# Reshaping a minibinder against Cmr5, one substitution at a time

The target was bacterial Cmr5, a protein associated with the CRISPR type III-B/RAMP module. Its binding site was mostly helical, with a nonpolar patch bordered by charged side chains.

Target sequence: MGDLKNVNLQVAQFALEKVKEVLNYYEKEILKCKEEEREQIEKKQKMLSSKYKTLSKKMTVLIQKNGLIGTLVFILSKVKKEKANELVLQHIINWCEEDCKLDFLRVDKENTNPNEAFIENITKLSNQEYRLVTKEIMNLFGWIKRFTDGMIEGEVQND

Starting minibinder, 88 residues: SEIERLKRERLRLINQMQRIGDKIDVLQNELDAARDMFAEGPSPEIEEMIKEIRKEMYKLINQFDRVLKKLKKVEAELAKAIAEAANQ

Modelled complex:
């Protein structure tokens, strides 16, 4: 578990930025829409925020039970169907690109399947690298959990 | 000097953010405990406790964000001051 006595302020800053990104994901659509469209778009925003919160809170338990690779494959299986899954995976990938300890996971920007390439890179890691990456991702989701719990009301049940 | 003043301010803000983060972590542990209690025996009293903990967490997160914005401003000013000193 990530906790504050080992806080890297970079990961906390990143987590807060990403939770705010999720909370405001449809902001431009809401500002542009007609009044009769607003309620539907706001409902869509609330649904996304709640699903992101629910998935993010499950991340550390999922990793502990299924391992990092199993968890990522599970998330990937739903990214085309669930925007929340897409954002969680994207946030993991973006964090690994910014963390100098994890820079070796960077995916070629021209890759047409960056999510699959990221997971493939993880499968090639040494045992020590794998444990480091797992710890860093669990620490990230410790901060995301804190921010989503404080900033996002409610959780939606997965259908 | 300006650089040293900015470095001290940066450190002060970092320490402040760590203290706020510690408070958020304490509340997260309390929230998890309250949720476990609710799962064992739902009650309006426990539901109210959860709401109050979340309200305090939200307040602290807003404070964390405000300090973070100040820190980023100080870091930008520090980078500029260092660059100007190097070009004198």
């Amino acid at each position: 578990m990530g906790d504050l006595k080992n806080v890297n302020l970079q990961v906390a800053q990143f987590a807060l930025e990403k939770v705010k990104e999720v909370l405001n994901y449809y902001e431009k659509e809401i500002l542009k829409c007609k009044e009769e469209e607003r309620e539907q778009i706001e409902k869509k925003q609330k649904m996304l925020s709640s699903k992101y919160k629910t998935l993010s809170k499950k991340m550390t338990v999922l990793i502990q039970k299924n391992g990092l690779i199993g968890t990522l494959v599970f998330i990937l299986s739903k990214v085309k169907k669930e925007k929340a899954n897409e954002l969680v995976l994207q946030h993991i990938i973006n964090w690994c690109e910014e963390d100098c300890k994890l820079d070796f996971l960077r995916v070629d920007k021209e890759n047409t399947n960056p999510n699959e390439a990221f997971i493939e890179n993880i499968t090639k890691l040494s045992n020590q690298e794998y444990r480091l990456v797992t710890k860093e991702i669990m620490n990230l989701f410790g901060w995301i959990k804190r921010f989503t719990d404080g900033m996002i009301e409610g959780e939606v049940q997965n259908d | 000097s300006e650089i040293e003043r900015l470095k001290r301010e940066r450190l002060r803000l970092i320490n402040q953010m760590q203290r706020i983060g510690d408070k958020i972590d304490v509340l997260q542990n309390e929230l998890d405990a309250a949720r476990d209690m609710f799962a064992e025996g739902p009650s309006p009293e426990i539901e109210e406790m959860i709401k109050e903990i979340r309200k305090e967490m939200y307040k602290l997160i807003n404070q964390f964000d405000r300090v973070l914005k100040k820190l980023k401003k100080v870091e930008a000013e520090l980078a500029k001051a260092i660059a100007e000193a190097a070009n004198q």

Binder helix 1 ran past target L9, K145, R146 and D149, while helix 2 covered target A12, L16, F147, G150 and M151. All structures and outcomes here came from comparing predicted complexes, and none was measured.

## Round 1: R54K

R54K, in binder helix 2, ranked worse than the starting design, which remained the running best. The arginine had hydrogen-bonded to the backbone of target D149 and I152, despite lying near the positive target K53. Lysine kept that unfavorable neighbor and lost the bonds, probably because it lacks the reach and spread of donors that arginine offers.

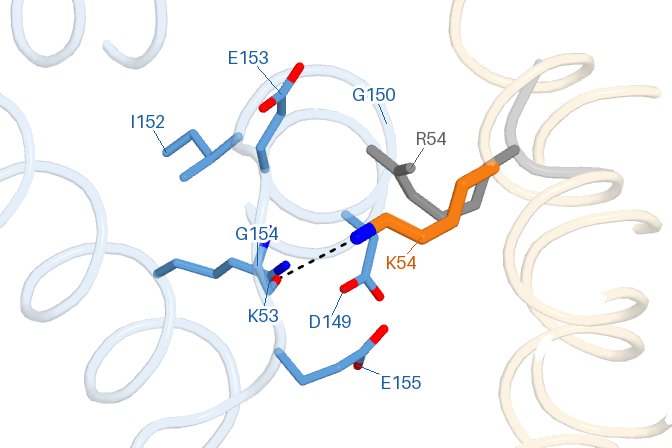
R54K, with the old side chain in gray, the new one in orange, and target residues including K53, D149 and I152 in blue. Each close-up shows one of several predicted models, with close polar atoms joined by dashes; the discussion ignores those that don't recur across predictions.

## Round 2: L31N

The modelled interface deteriorated with L31N in helix 1, so leucine stayed. It had rested against target D149, which asparagine only grazed, and binder F64 also lost contact with target L16. Even beside a charged residue, a well-fitting nonpolar side chain apparently offered more than a polar one.

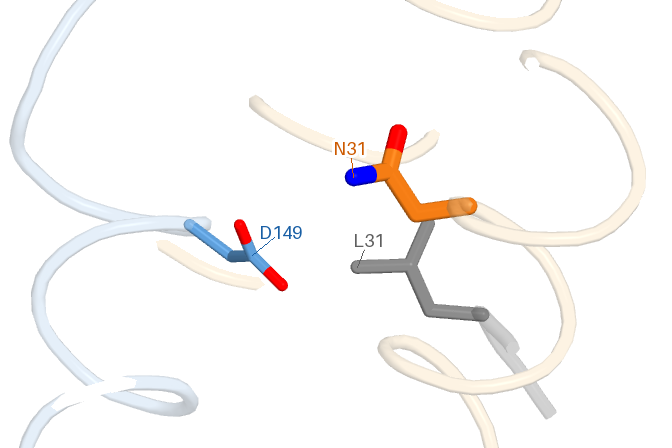
L31N beside target D149.

## Round 3: R35Y

R35Y, in helix 1, left the ranking about level and was not kept. Arginine had formed a salt bridge with target D149 while sitting close to the positive target K53 and K57. Tyrosine made only faint contact with these residues, so the loss of attraction may have been offset by relief from repulsion.

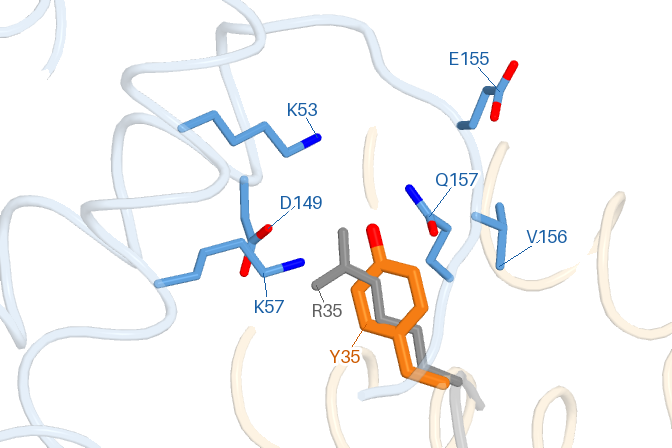
R35Y with target K53, K57 and D149.

## Round 4: F64M

With F64M in helix 2, the design ranked far worse and was discarded. The phenylalanine ring had nestled against target A12, L16 and F147. Methionine exchanged these for target W143, and binder Q28 stopped pressing against target D149. A flexible chain seemed a poor replacement for a broad, rigid ring on this patch, although both are hydrophobic.

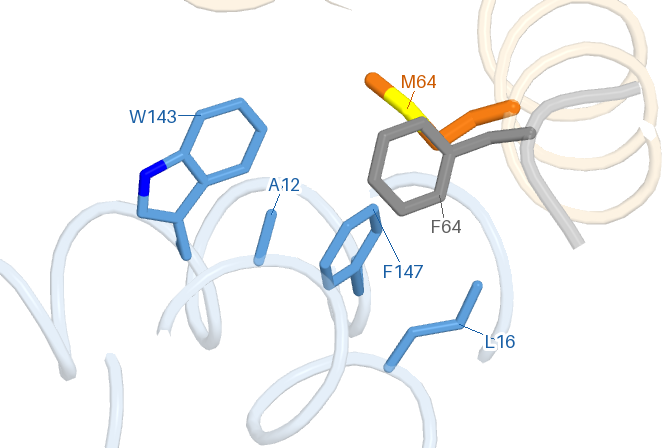
F64M among target A12, L16, W143 and F147.

## Round 5: D22N

D22N, in helix 1, was expected neither to help nor to hurt, and was left out. Aspartate had no stable partner on the target, whereas asparagine lay against target L4 and hydrogen-bonded to its backbone. The contacts alone did not explain why this brought no gain.

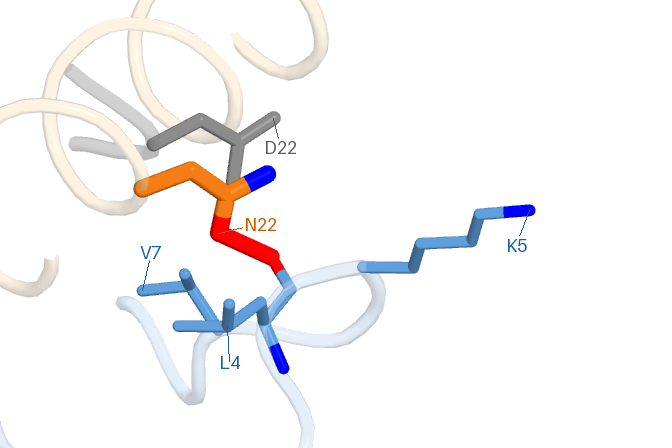
D22N near target L4, K5 and V7.

## Round 6: I14V

The helix 1 substitution I14V ranked about the same as the running best, which stayed in place. Isoleucine had touched target L9, and valine preserved that contact while also meeting target K5. The smaller branched side chain appeared sufficient here.

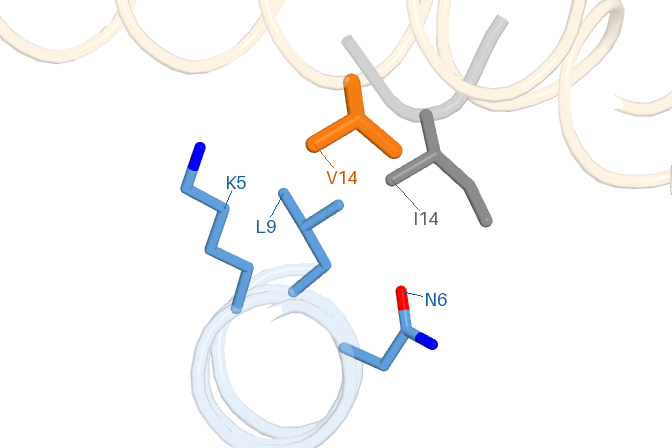
I14V alongside target K5, N6 and L9.

## Round 7: M17T

M17T, about one turn further along helix 1, made no appreciable difference and was not carried forward. Threonine leaned on target L9, as methionine had. Elsewhere, binder F64 gained contact with target W143 and lost it with target L16. Together with round 6, this suggested some freedom in how the binder covered target L9.

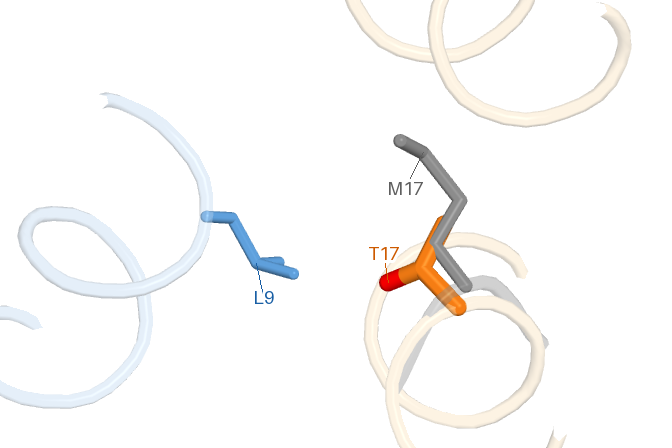
M17T next to target L9.

## Round 8: I24H

I24H, in helix 1, ranked far worse and was dropped. Isoleucine had lain against target R146, but with histidine the binder could not be placed reliably, leaving its new contacts unknown. A polar ring may have fitted poorly where an aliphatic side chain had been, though no dependable structure supported that explanation.

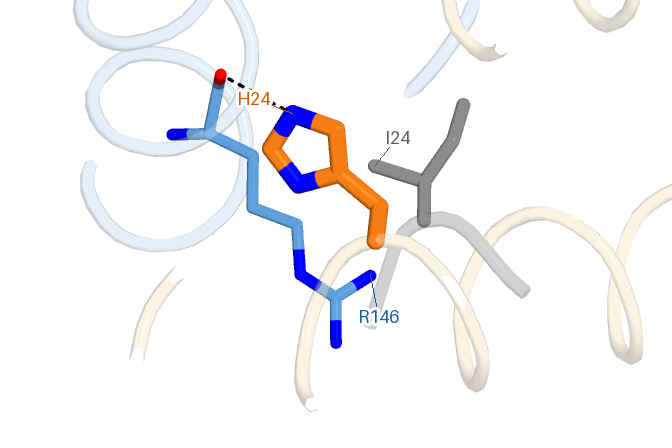
I24H with target R146.

## Round 9: R54E

R54E, in helix 2, was expected to hurt, and arginine was retained. Glutamate removed the like-charge pairing with target K53 but formed no salt bridge to it, merely brushing target D149 and V156. The backbone hydrogen bonds disappeared, as did the packing of binder Q28 against target D149 and of binder Y58 against target M151. Since lysine had also lost those bonds and ranked worse, they probably mattered more than the charge at this position.

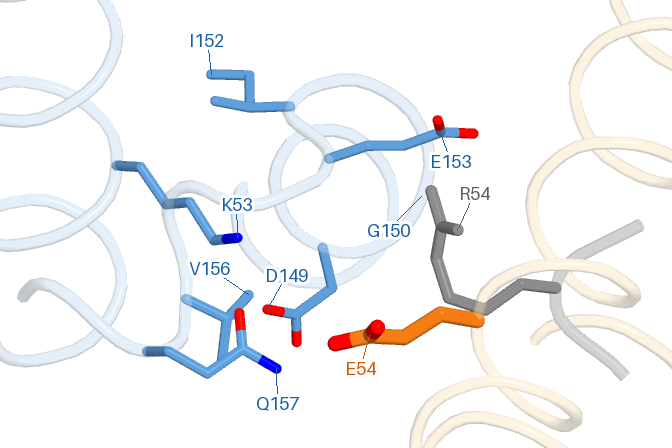
R54E amid target K53, D149, I152 and V156.

## Round 10: D25S

The modelled interface improved with D25S in helix 1, and this design became the running best. Aspartate's salt bridge with target R146 gave way to a hydrogen bond from serine. An exposed salt bridge is not always the better option, because charged groups must shed tightly held water to pair. A small, neutral hydroxyl may have met the arginine at lower cost.

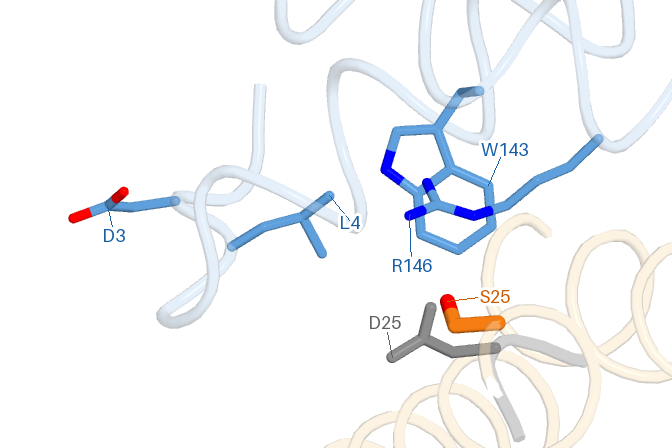
D25S with target D3, L4, W143 and R146.

## Round 11: Q28S

Adding Q28S in helix 1 ranked better, making D25S+Q28S the running best. Glutamine had stretched across target K145, R146 and D149, hydrogen-bonding to the last of these. Serine kept that bond and added one to target K145. Meanwhile, binder I24 loosened from target R146, and binder Y58 from target M151. The new bonding from a shorter side chain seemed to outweigh the lost packing.

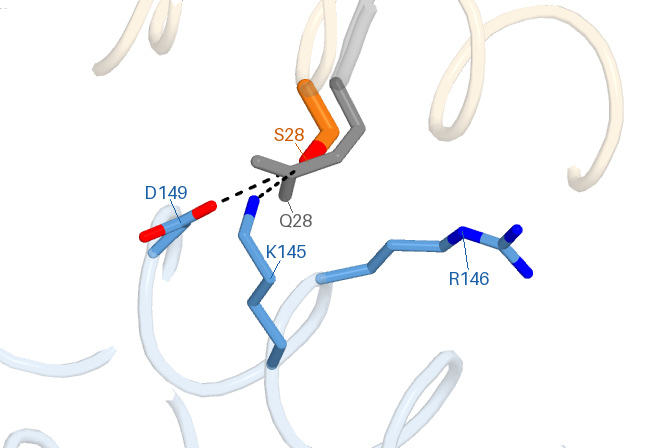
Q28S facing target K145, R146 and D149.

## Round 12: I24R

I24R, in helix 1, ranked worse than D25S+Q28S and was set aside. Isoleucine had by now only skimmed target R146 and F147. With arginine the binder adopted a different pose, in which the new side chain met target L9 and Q10 and hydrogen-bonded to target Q13. Both this result and the histidine one suggested that the original pose accommodated a bulky polar group poorly at this position.

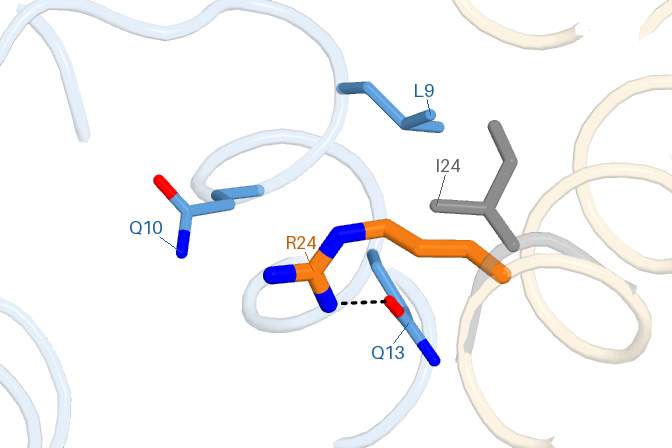
I24R with target L9, Q10 and Q13, the old binder being laid onto the new pose.

## Round 13: D32H

D32H, in helix 1, made the modelled interface deteriorate and was not adopted. Aspartate had formed a salt bridge with target K145, although it lay near the negative target D149. Histidine rested on that lysine and hydrogen-bonded to target D149, but the salt bridge vanished, along with the bond from binder S28 to target K145. Polar bonding to the lysine was probably worth more than easing the repulsion.

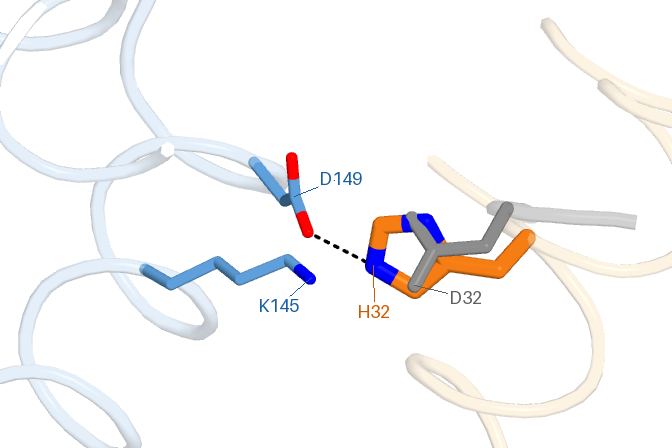
D32H beside target K145 and D149.

## Round 14: Y58N

The ranking held steady with Y58N in helix 2, and the running best was unchanged. Both tyrosine and asparagine made only glancing contact with target G150 and M151. Unlike the ring of binder F64, this one appeared to contribute little, at least in the D25S+Q28S design.

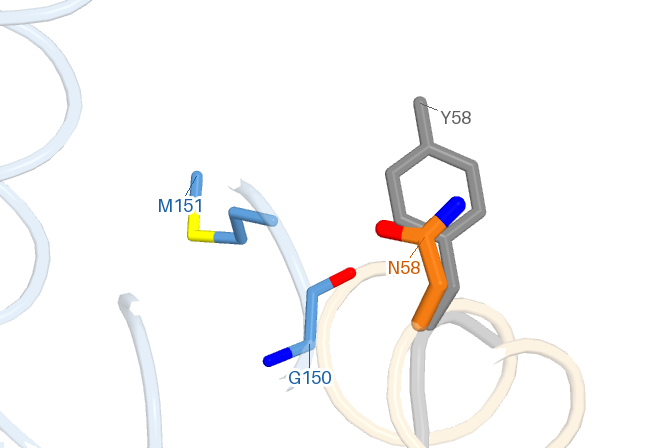
Y58N near target G150 and M151.

## Round 15: S28N

S28N, in helix 1, ranked on a par with the running best, so serine stayed. Asparagine preserved the hydrogen bonds to target K145 and D149 and added contact with target R146. Binder I24 and Y58 also settled back against target R146 and M151, respectively, without evident benefit. Serine and asparagine shared the bond to target K145 that glutamine had lacked, which pointed to that bond as the useful feature.

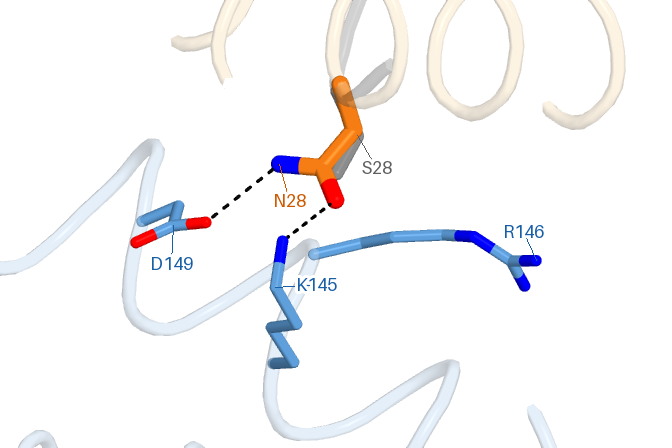
S28N opposite target K145, R146 and D149.

## Round 16: I61N

The modelled interface deteriorated sharply with I61N in helix 2, and the substitution was rejected. Isoleucine had covered target F147, G150 and M151. Asparagine still touched target F147 and M151 and hydrogen-bonded to the former's backbone, but lost target G150. Packing against target R146 also shifted from binder S25 to binder I24. The new bond probably could not repay the cost of burying an amide on a nonpolar surface.

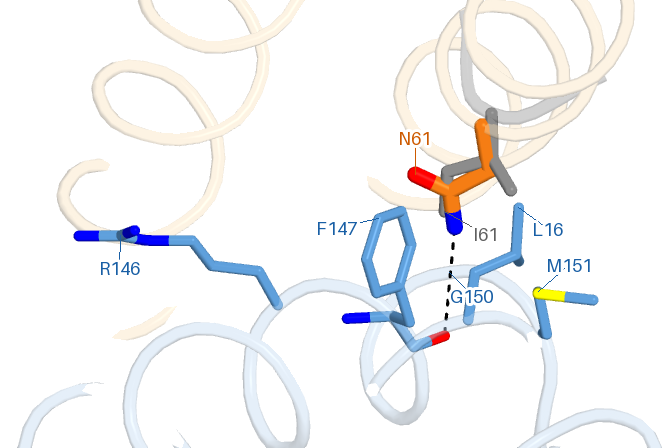
I61N with target F147, G150 and M151.

## Round 17: A39Q

A39Q, in helix 1, had essentially no effect on the ranking and was not kept. Neither alanine nor the longer glutamine held a lasting contact with the target, suggesting that the position lay outside the working interface.

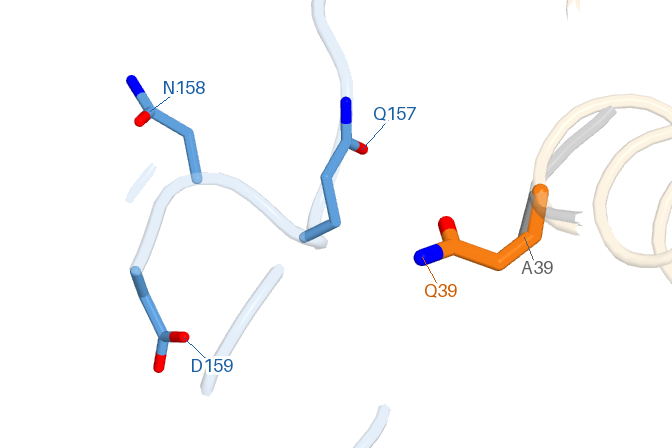
A39Q with target Q157, N158 and D159.

## The final design

The best design overall was D25S+Q28S. It ranked far better than the start, and its interface was predicted with confidence.

Final sequence: SEIERLKRERLRLINQMQRIGDKISVLSNELDAARDMFAEGPSPEIEEMIKEIRKEMYKLINQFDRVLKKLKKVEAELAKAIAEAANQ

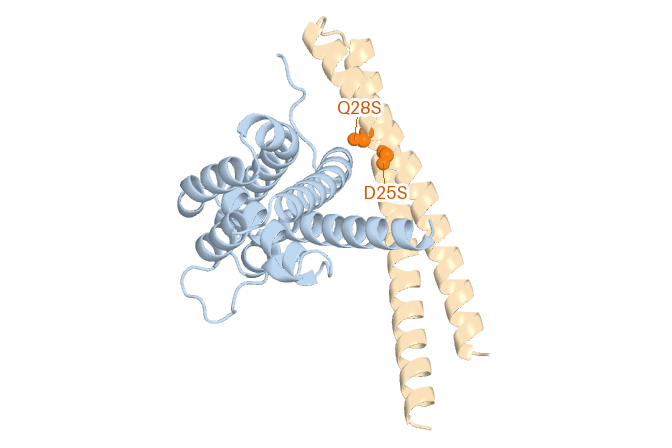
The whole final complex, with the target in pale blue, the binder in pale orange and the side chains of D25S+Q28S as orange spheres.

## What Cmr5 wants from a binder

The predictions favored a hydrophobic center on binder helix 2, with an aliphatic I61 over target F147, G150 and M151, and an aromatic F64 against target A12, L16 and F147. Nearby, they preferred arginine at binder position 54 for bonding to the target backbone.

On helix 1, they favored serine at position 25 facing target R146, and serine or asparagine at 28 linking target K145 and D149. Leucine at 31 and aspartate at 32 ranked above the alternatives tried, as did isoleucine at 24 despite its light contact. Binder positions 14, 17, 22, 35, 39 and 58 each tolerated the single substitution tested, without gain.

The changes to avoid in the binder, according to the predictions, were an amide at 31 or 61, methionine for the ring at 64, bulky polar residues at 24, and replacements that gave up the salt bridge of D32 or the backbone hydrogen bonds of R54.